A phenylalanine on a β-strand lay at the heart of the site on this target, a MoaD/ThiS family protein from the Terrabacteria group. Other nonpolar strand residues formed a patch around it, bordered by loops, charged side chains and a tryptophan.

Target sequence: MQIEVSIPSMLRDCTKGKVKFPLEAQMLDEAISQIIIDYPLLRVHLYTESGELRKHVLIFYNDESIAWLERLDIPLQAGDRIMVFQAVSGG

The starting design was a helical minibinder of 63 residues: SRKMKELKKFKKKLKKAKKKAKKTGDEEEFFDDMQDIISEHADLLFGDMKAEFLGVIEEVLRL

The two are predicted to dock like this:
């Protein structure tokens, strides 16, 4: 399934200047892993050294935060979207 | 409360950005607007009111 990935523009140096790009995957967990395989420079910005998602990073599958999903081995449909946000603490 | 006022402001900003994106069809601008708005409210979003702020984002994305 071809899906669309969006990342914060502040990380565009990690994705060869692309803030939005297609990705081929069958399952949501595979897609999330494939983003890092395709753009390994993203890993240190999105994940801690222990492999946990960083506190100020959000990942949405379509209209839902993955924090609410019971499982991530979910079949994708064509035209699905993954959106990554990275908030900067204001103070 | 201050936290509830900030949540209402967050929701209003996101709805305005979504309304603009629906009129223009500019989804990349919408994503950038969301990123900015999320950053402006990060202290509460990643603190005491995470569930409430995430719920607002999901609601707006479904509009």
């Amino acid at each position: 399934m071809q899906i669309e990935v969006s990342i914060p523009s502040m990380l565009r140096d990690c994705t060869k200047g692309k803030v939005k790009f297609p990705l081929e995957a069958q399952m949501l967990d595979e897609a999330i892993s494939q983003i890092i395989i395709d753009y390994p420079l993203l890993r240190v910005h999105l994940y801690t050294e222990s492999g946990e998602l960083r506190k100020h990073v959000l990942i949405f599958y379509n209209d839902e935060s993955i924090a609410w999903l019971e499982r991530l081995d979910i079949p994708l449909q064509a035209g699905d979207r993954i959106m990554v946000f990275q908030a900067v603490s204001g103070g | 409360s201050r936290k509830m006022k900030e949540l209402k402001k967050f929701k209003k900003k996101l709805k305005k950005a979504k309304k603009k994106a629906k009129k223009t069809g500019d989804e990349e601008e919408f994503f950038d607007d969301m990123q900015d708005i999320i950053s402006e409210h990060a202290d509460l979003l990643f603190g005491d009111m995470k569930a409430e702020f995430l719920g607002v984002i999901e609601e707006v994305l479904r509009l």

All structures and all shifts in binding came from computation, with nothing measured at the bench.

In the starting model, the binder's second helix laid Phe31, Met34, Gln35 and Ile38 against that phenylalanine, Phe85. Its third helix covered the target's Leu58, Phe60, Trp68 and Met83. Each variant made one edit to the template, meaning the best design so far, which at first was the starting design.

Ala51→Gly removed a methyl group that rested on the target's Trp68 from the binder's third helix. The variant scored level with the template and was not kept. Glycine only grazed the tryptophan, which suggested that this small contact contributed little.

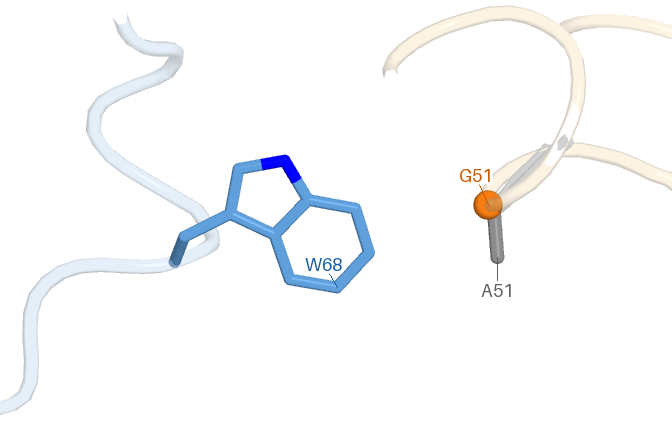
Ala51→Gly beside the target's Trp68, with the old side chain in gray, the new residue in orange and target residues in blue. In every panel, a dashed line is a polar contact in that particular model; some don't hold up in repeat predictions, and the text doesn't count them.

Leu61→Glu put a charge on the third helix where leucine had lain against the target's Phe60, Asp63 and Met83. Predicted binding was weaker, and leucine stayed. The glutamate still touched Met83 and formed a salt bridge with the target's Arg81, but it lost Phe60 and Asp63. Contacts along the second helix also shifted, and the binder's Glu27 gave up its own bridge to Arg81. The new ion pair probably could not repay the loss of nonpolar cover over Phe60.

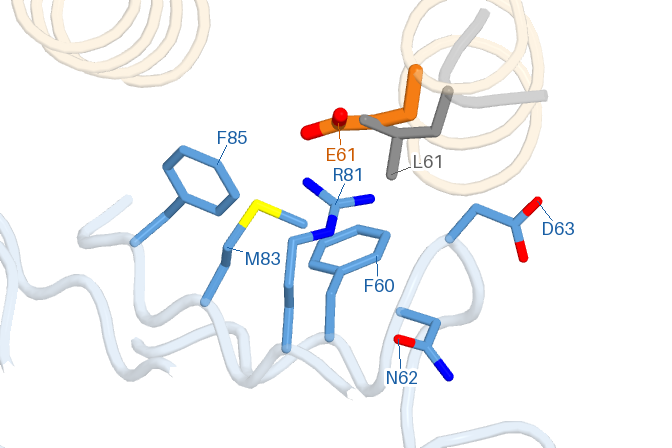
Leu61→Glu with the target's Phe60, Asp63, Arg81 and Met83.

Leu61→Val offered a shorter, branched side chain in place of the leucine touching the target's Phe60, Asp63 and Met83. It ranked worse and was set aside. Valine reached only Met83, and the bridge from the binder's Glu27 to the target's Arg81 again disappeared. Since both replacements lost Phe60 and Asp63, the position seemed to need the reach and shape of leucine, beyond simply being nonpolar.

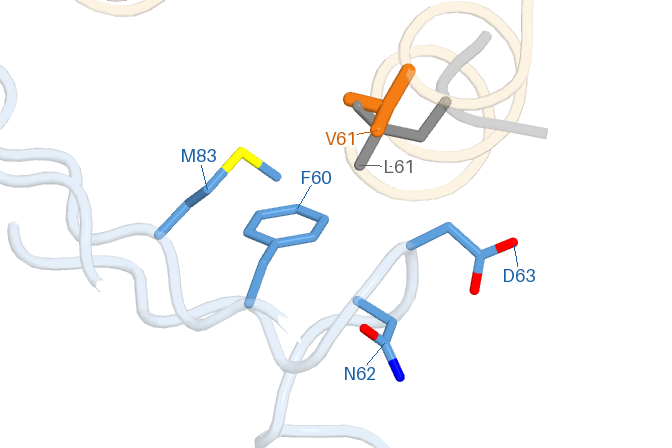
Leu61→Val with the target's Phe60, Asn62, Asp63 and Met83.

On the second helix, Glu27→Asp shortened the acid that paired with the target's Arg81. The prediction hardly moved, so the template kept glutamate. Aspartate bridged to both Lys20 and Arg81 of the target but also sat near its Glu4. The added attraction and the repulsion between acids may have offset each other.

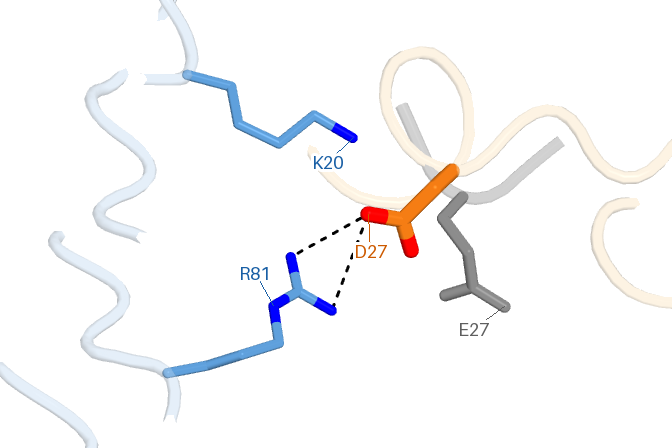
Glu27→Asp near the target's Lys20 and Arg81.

Ile38→Phe brought an aromatic ring to the second helix, where isoleucine met the target's Leu58 and Phe85. The two designs ranked about equally, and isoleucine remained. The ring touched the same partners, while the binder's Ser39 gained contact with the target's Val88 and the binder's Glu27 lost its salt bridge. This part of the patch apparently had room for a larger nonpolar group but gave no net reward for it.

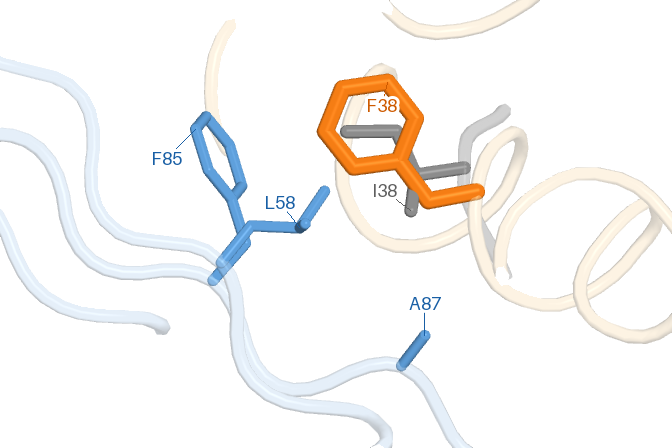
Ile38→Phe with the target's Leu58, Phe85 and Ala87.

Leu54→Arg replaced a third-helix leucine that nestled against the target's Leu58 and Trp68. This variant came out far behind in the prediction and was dropped. Arginine still lay along Trp68 but no longer met Leu58, which also lost its contact with the binder's Leu45. A charged group is costly to remove from water, and placing one here likely disturbed the nonpolar cluster around Leu58.

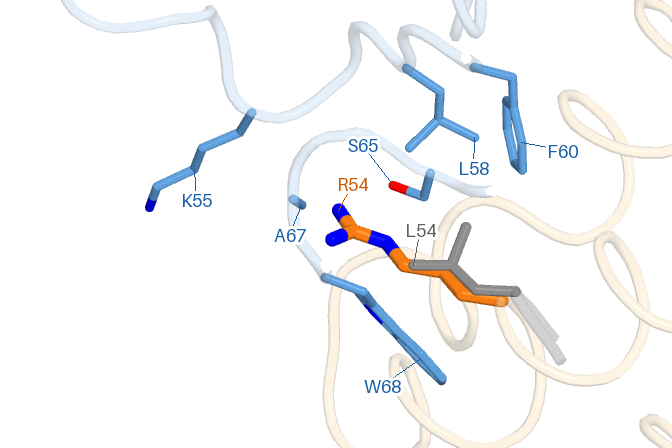
Leu54→Arg among the target's Lys55, Leu58, Phe60 and Trp68.

Glu58→Lys reversed a charge on the third helix. The glutamate had touched the target's Glu64 and made hydrogen bonds to its Trp68 and the backbone of its Ser65. Predicted binding was essentially unchanged, and the edit was not adopted. Lysine lost those hydrogen bonds but lay against the target's Asp63 and Glu64, forming a salt bridge with the latter. One set of polar interactions seemed to stand in for the other along this acidic loop.

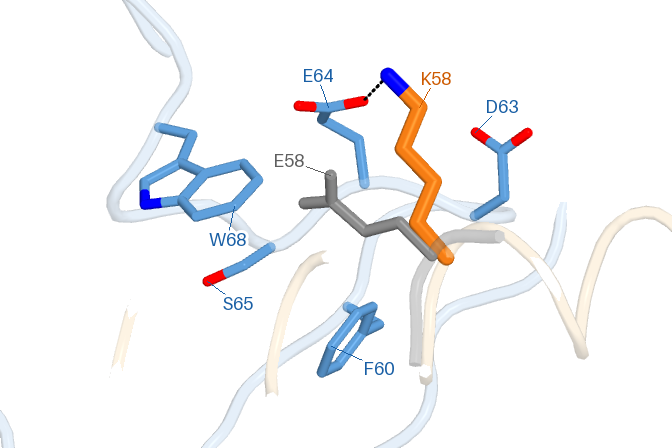
Glu58→Lys with the target's Asp63, Glu64, Ser65 and Trp68.

Ser39→Ala took the hydroxyl from a second-helix serine that only brushed the target's Gln86, Ala87 and Val88. The variant scored below the template, which kept serine. Alanine stayed loosely near Ala87 and Val88, and the binder's Ile38 shifted from the target's Leu58 to Ala87. The hydroxyl may have had a polar role, though such faint contacts did not explain the loss.

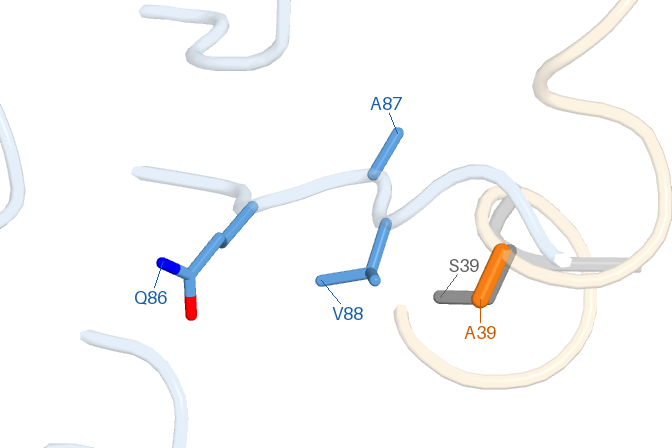
Ser39→Ala beside the target's Gln86, Ala87 and Val88.

Near the end of the third helix, Arg62→Lys exchanged a basic residue that leaned on the target's Asp63 and formed a salt bridge with it. The result was a near tie, leaving the template as it was. Lysine kept the contact without the bridge, and the binder's Phe31 picked up the target's Pro8. The ion pair was probably worth little, as is common at the wet edge of an interface.

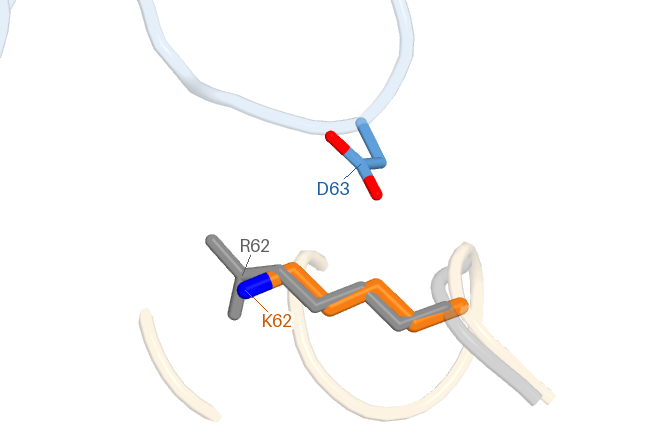
Arg62→Lys next to the target's Asp63.

Lys15→Leu altered a residue of the first helix that had no lasting contact with the target. It ranked alongside the template and was not carried forward. Leucine made no steady contact either. The bridge between the binder's Glu27 and the target's Arg81 vanished without an evident penalty, another sign that it was dispensable.

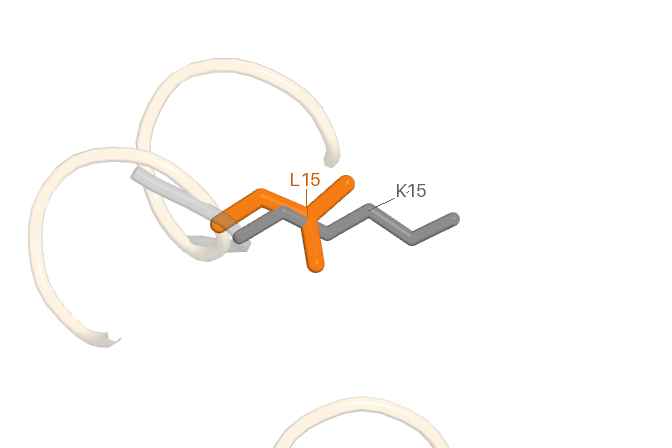
Lys15→Leu, with no target residue close enough to be drawn.

Leu54→Ala trimmed to a methyl group the third-helix side chain that rested on the target's Leu58 and Trp68. The variant came out behind in the prediction, and leucine stayed. Alanine only skimmed the target's Phe60 and Trp68. The binder's Ile38 moved from the target's Leu58 to Ala87, while the binder's Lys50 gained a hydrogen bond to the backbone of the target's Lys55. Both replacements at position 54 lost Leu58, which suggested that nonpolar bulk mattered there, with arginine's charge perhaps adding a further cost.

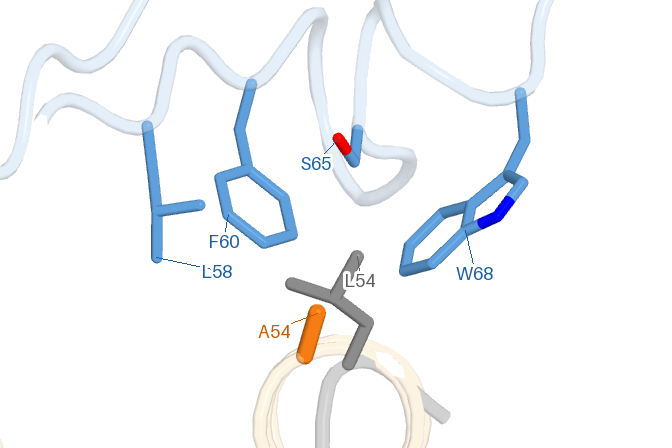
Leu54→Ala with the target's Leu58, Phe60, Ser65 and Trp68.

Phe31→Val cut down a large second-helix side chain that spread over the target's Ser6, Ile7, Met83 and Phe85. Predicted binding was stronger, and this variant became the template. Valine sat against the target's Pro8 and Met83, while the binder's neighbouring Asp32 now touched the target's Ser9 and made a hydrogen bond to its backbone. The smaller residue plausibly let the helix settle against this stretch of the target, gaining more than the ring had provided.

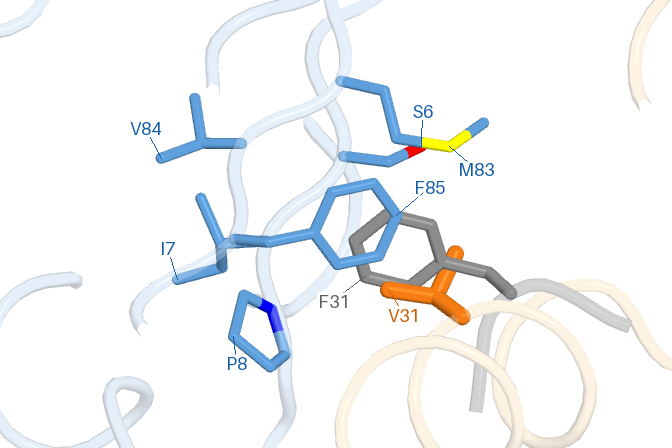
Phe31→Val with the target's Ser6, Ile7, Pro8, Met83 and Phe85.

With Val31 in place, Ala42→Pro changed a second-helix alanine that lay just within reach of the target's His56 and Ala87. The variant ranked worse, so alanine was retained. Proline had no stable target contact. The binder's Phe46 lost the target's Leu58 and Ala87, and the binder's Gln35 lost the target's Met10, although new contacts appeared elsewhere. Proline cannot donate a backbone hydrogen bond, and it probably distorted the helix enough to displace these side chains.

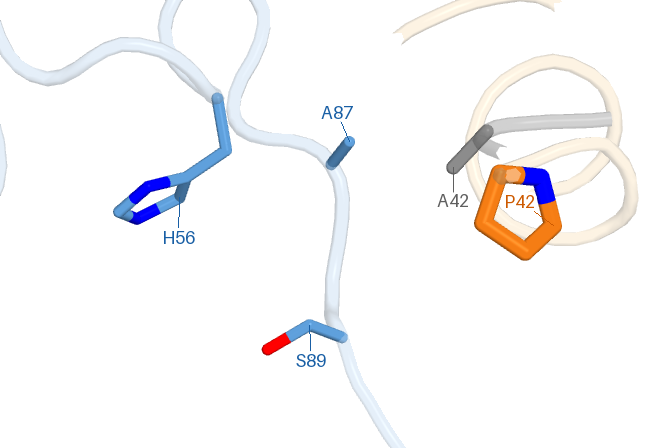
Ala42→Pro near the target's His56, Ala87 and Ser89.

Gln35→Leu removed an amide from the second helix. In the template, this glutamine touched the target's Pro8, Met10 and Gln86 and made a hydrogen bond to the Gln86 backbone. The variant scored far below the template and was discarded. Leucine kept Pro8 and Met10 but lost Gln86, and the binder's Leu45 and Leu61 came away from the target's Leu58 and Met83, respectively. The hydrogen bond, which a leucine side chain cannot make, likely helped hold the whole binder in register.

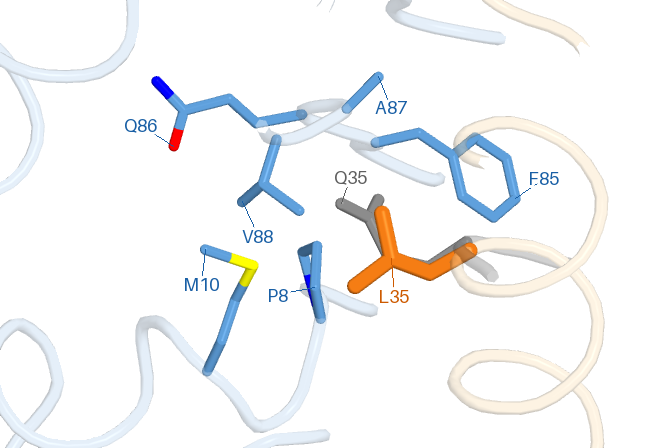
Gln35→Leu with the target's Pro8, Met10, Phe85 and Gln86.

Gln35→Asn shortened by one carbon the same glutamine, which lay against the target's Pro8, Met10 and Gln86 and bonded to the Gln86 backbone. This variant came out ahead in the prediction and became the template, with Val31 retained. Asparagine kept Pro8 and the hydrogen bond, left Met10 and met the target's Phe85. The binder's Ser39 also settled onto the target's Ala87. The shorter amide may have drawn the helix closer while preserving the bond that leucine had lost.

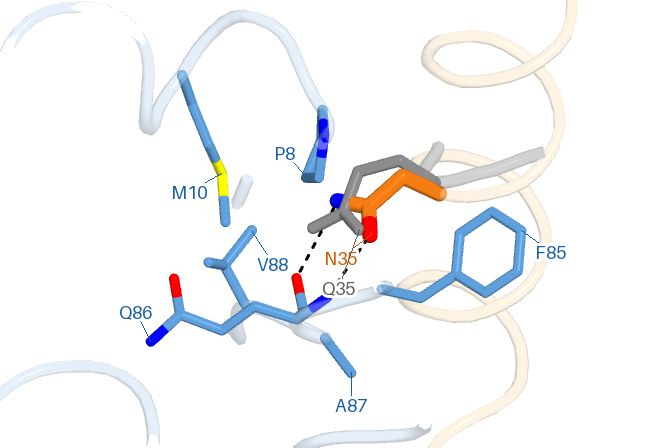
Gln35→Asn with the target's Pro8, Met10, Phe85 and Gln86.

Ser39→Ala was made again in this template, where the serine now rested on the target's Ala87 and Val88 and made a hydrogen bond to the Val88 backbone. Predicted binding was weaker, so serine remained. Alanine kept only Ala87. The missing hydrogen bond offered a likely reason this time, although it could not account for the earlier loss, when no such bond was seen.

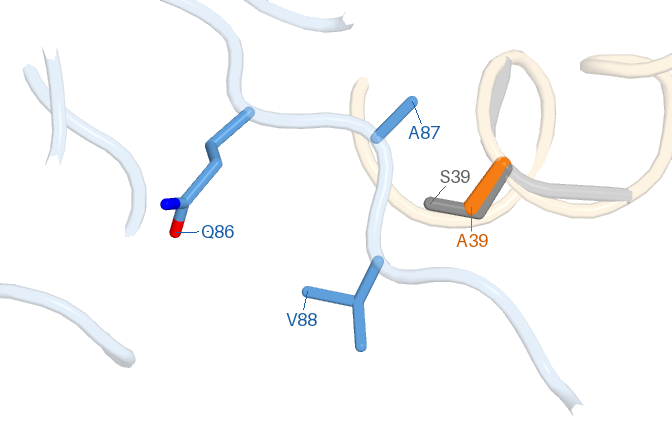
Ser39→Ala next to the target's Gln86, Ala87 and Val88.

Lys8→Ala removed a charge from the first helix, at a position with no persistent target contact. The variant scored about the same as the template and was not kept. Alanine likewise stayed clear of the target, so the position probably had little bearing on the interface.

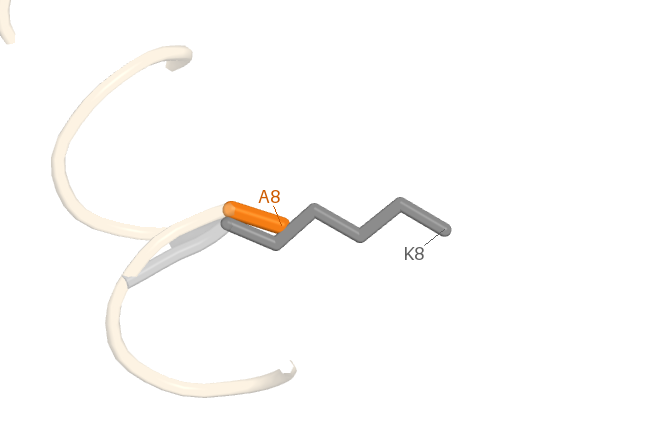
Lys8→Ala, with no target residue near enough to be drawn.

The best design overall carried Phe31→Val and Gln35→Asn. It ranked far better than the starting design, and its interface was predicted with confidence.

Final sequence: SRKMKELKKFKKKLKKAKKKAKKTGDEEEFVDDMNDIISEHADLLFGDMKAEFLGVIEEVLRL

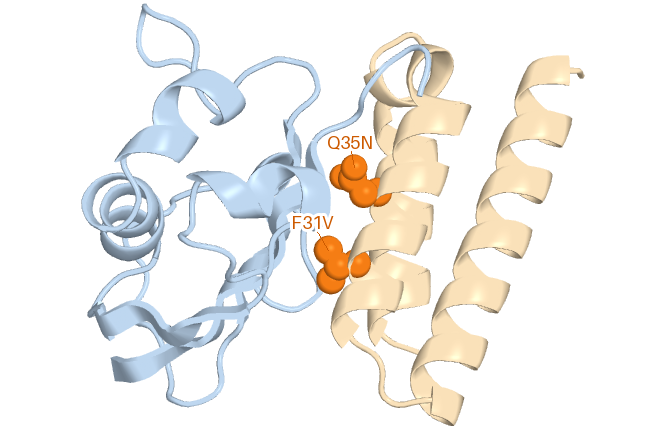
The whole final complex, with the target in pale blue, the binder in pale orange and the side chains from Phe31→Val and Gln35→Asn as orange spheres.

Taken together, the predictions favored nonpolar cover over the target's Leu58, Phe60, Met83 and Phe85, supplied by the binder's Met34, Ile38, Leu45, Phe46, Leu54, Ile57 and Leu61. Leucine scored above both smaller and charged replacements at binder positions 54 and 61, while position 38 accepted isoleucine or phenylalanine. At position 31, a compact valine was preferred to an aromatic ring.

Beside that patch, the predictions favored polar side chains that reached the target's backbone: an amide at binder position 35 for Gln86, preferably asparagine, and serine at 39 for Val88. The binder's Asp32 made a similar link to the target's Ser9, though it was never edited. Swapping charged residues at binder positions 27, 58 and 62 made little difference, as did the edits at 8, 15 and 51. The choices to avoid, as predicted, were above all arginine at 54 and leucine at 35, followed by alanine at 54 or 39, valine or glutamate at 61, and proline within the helix at 42.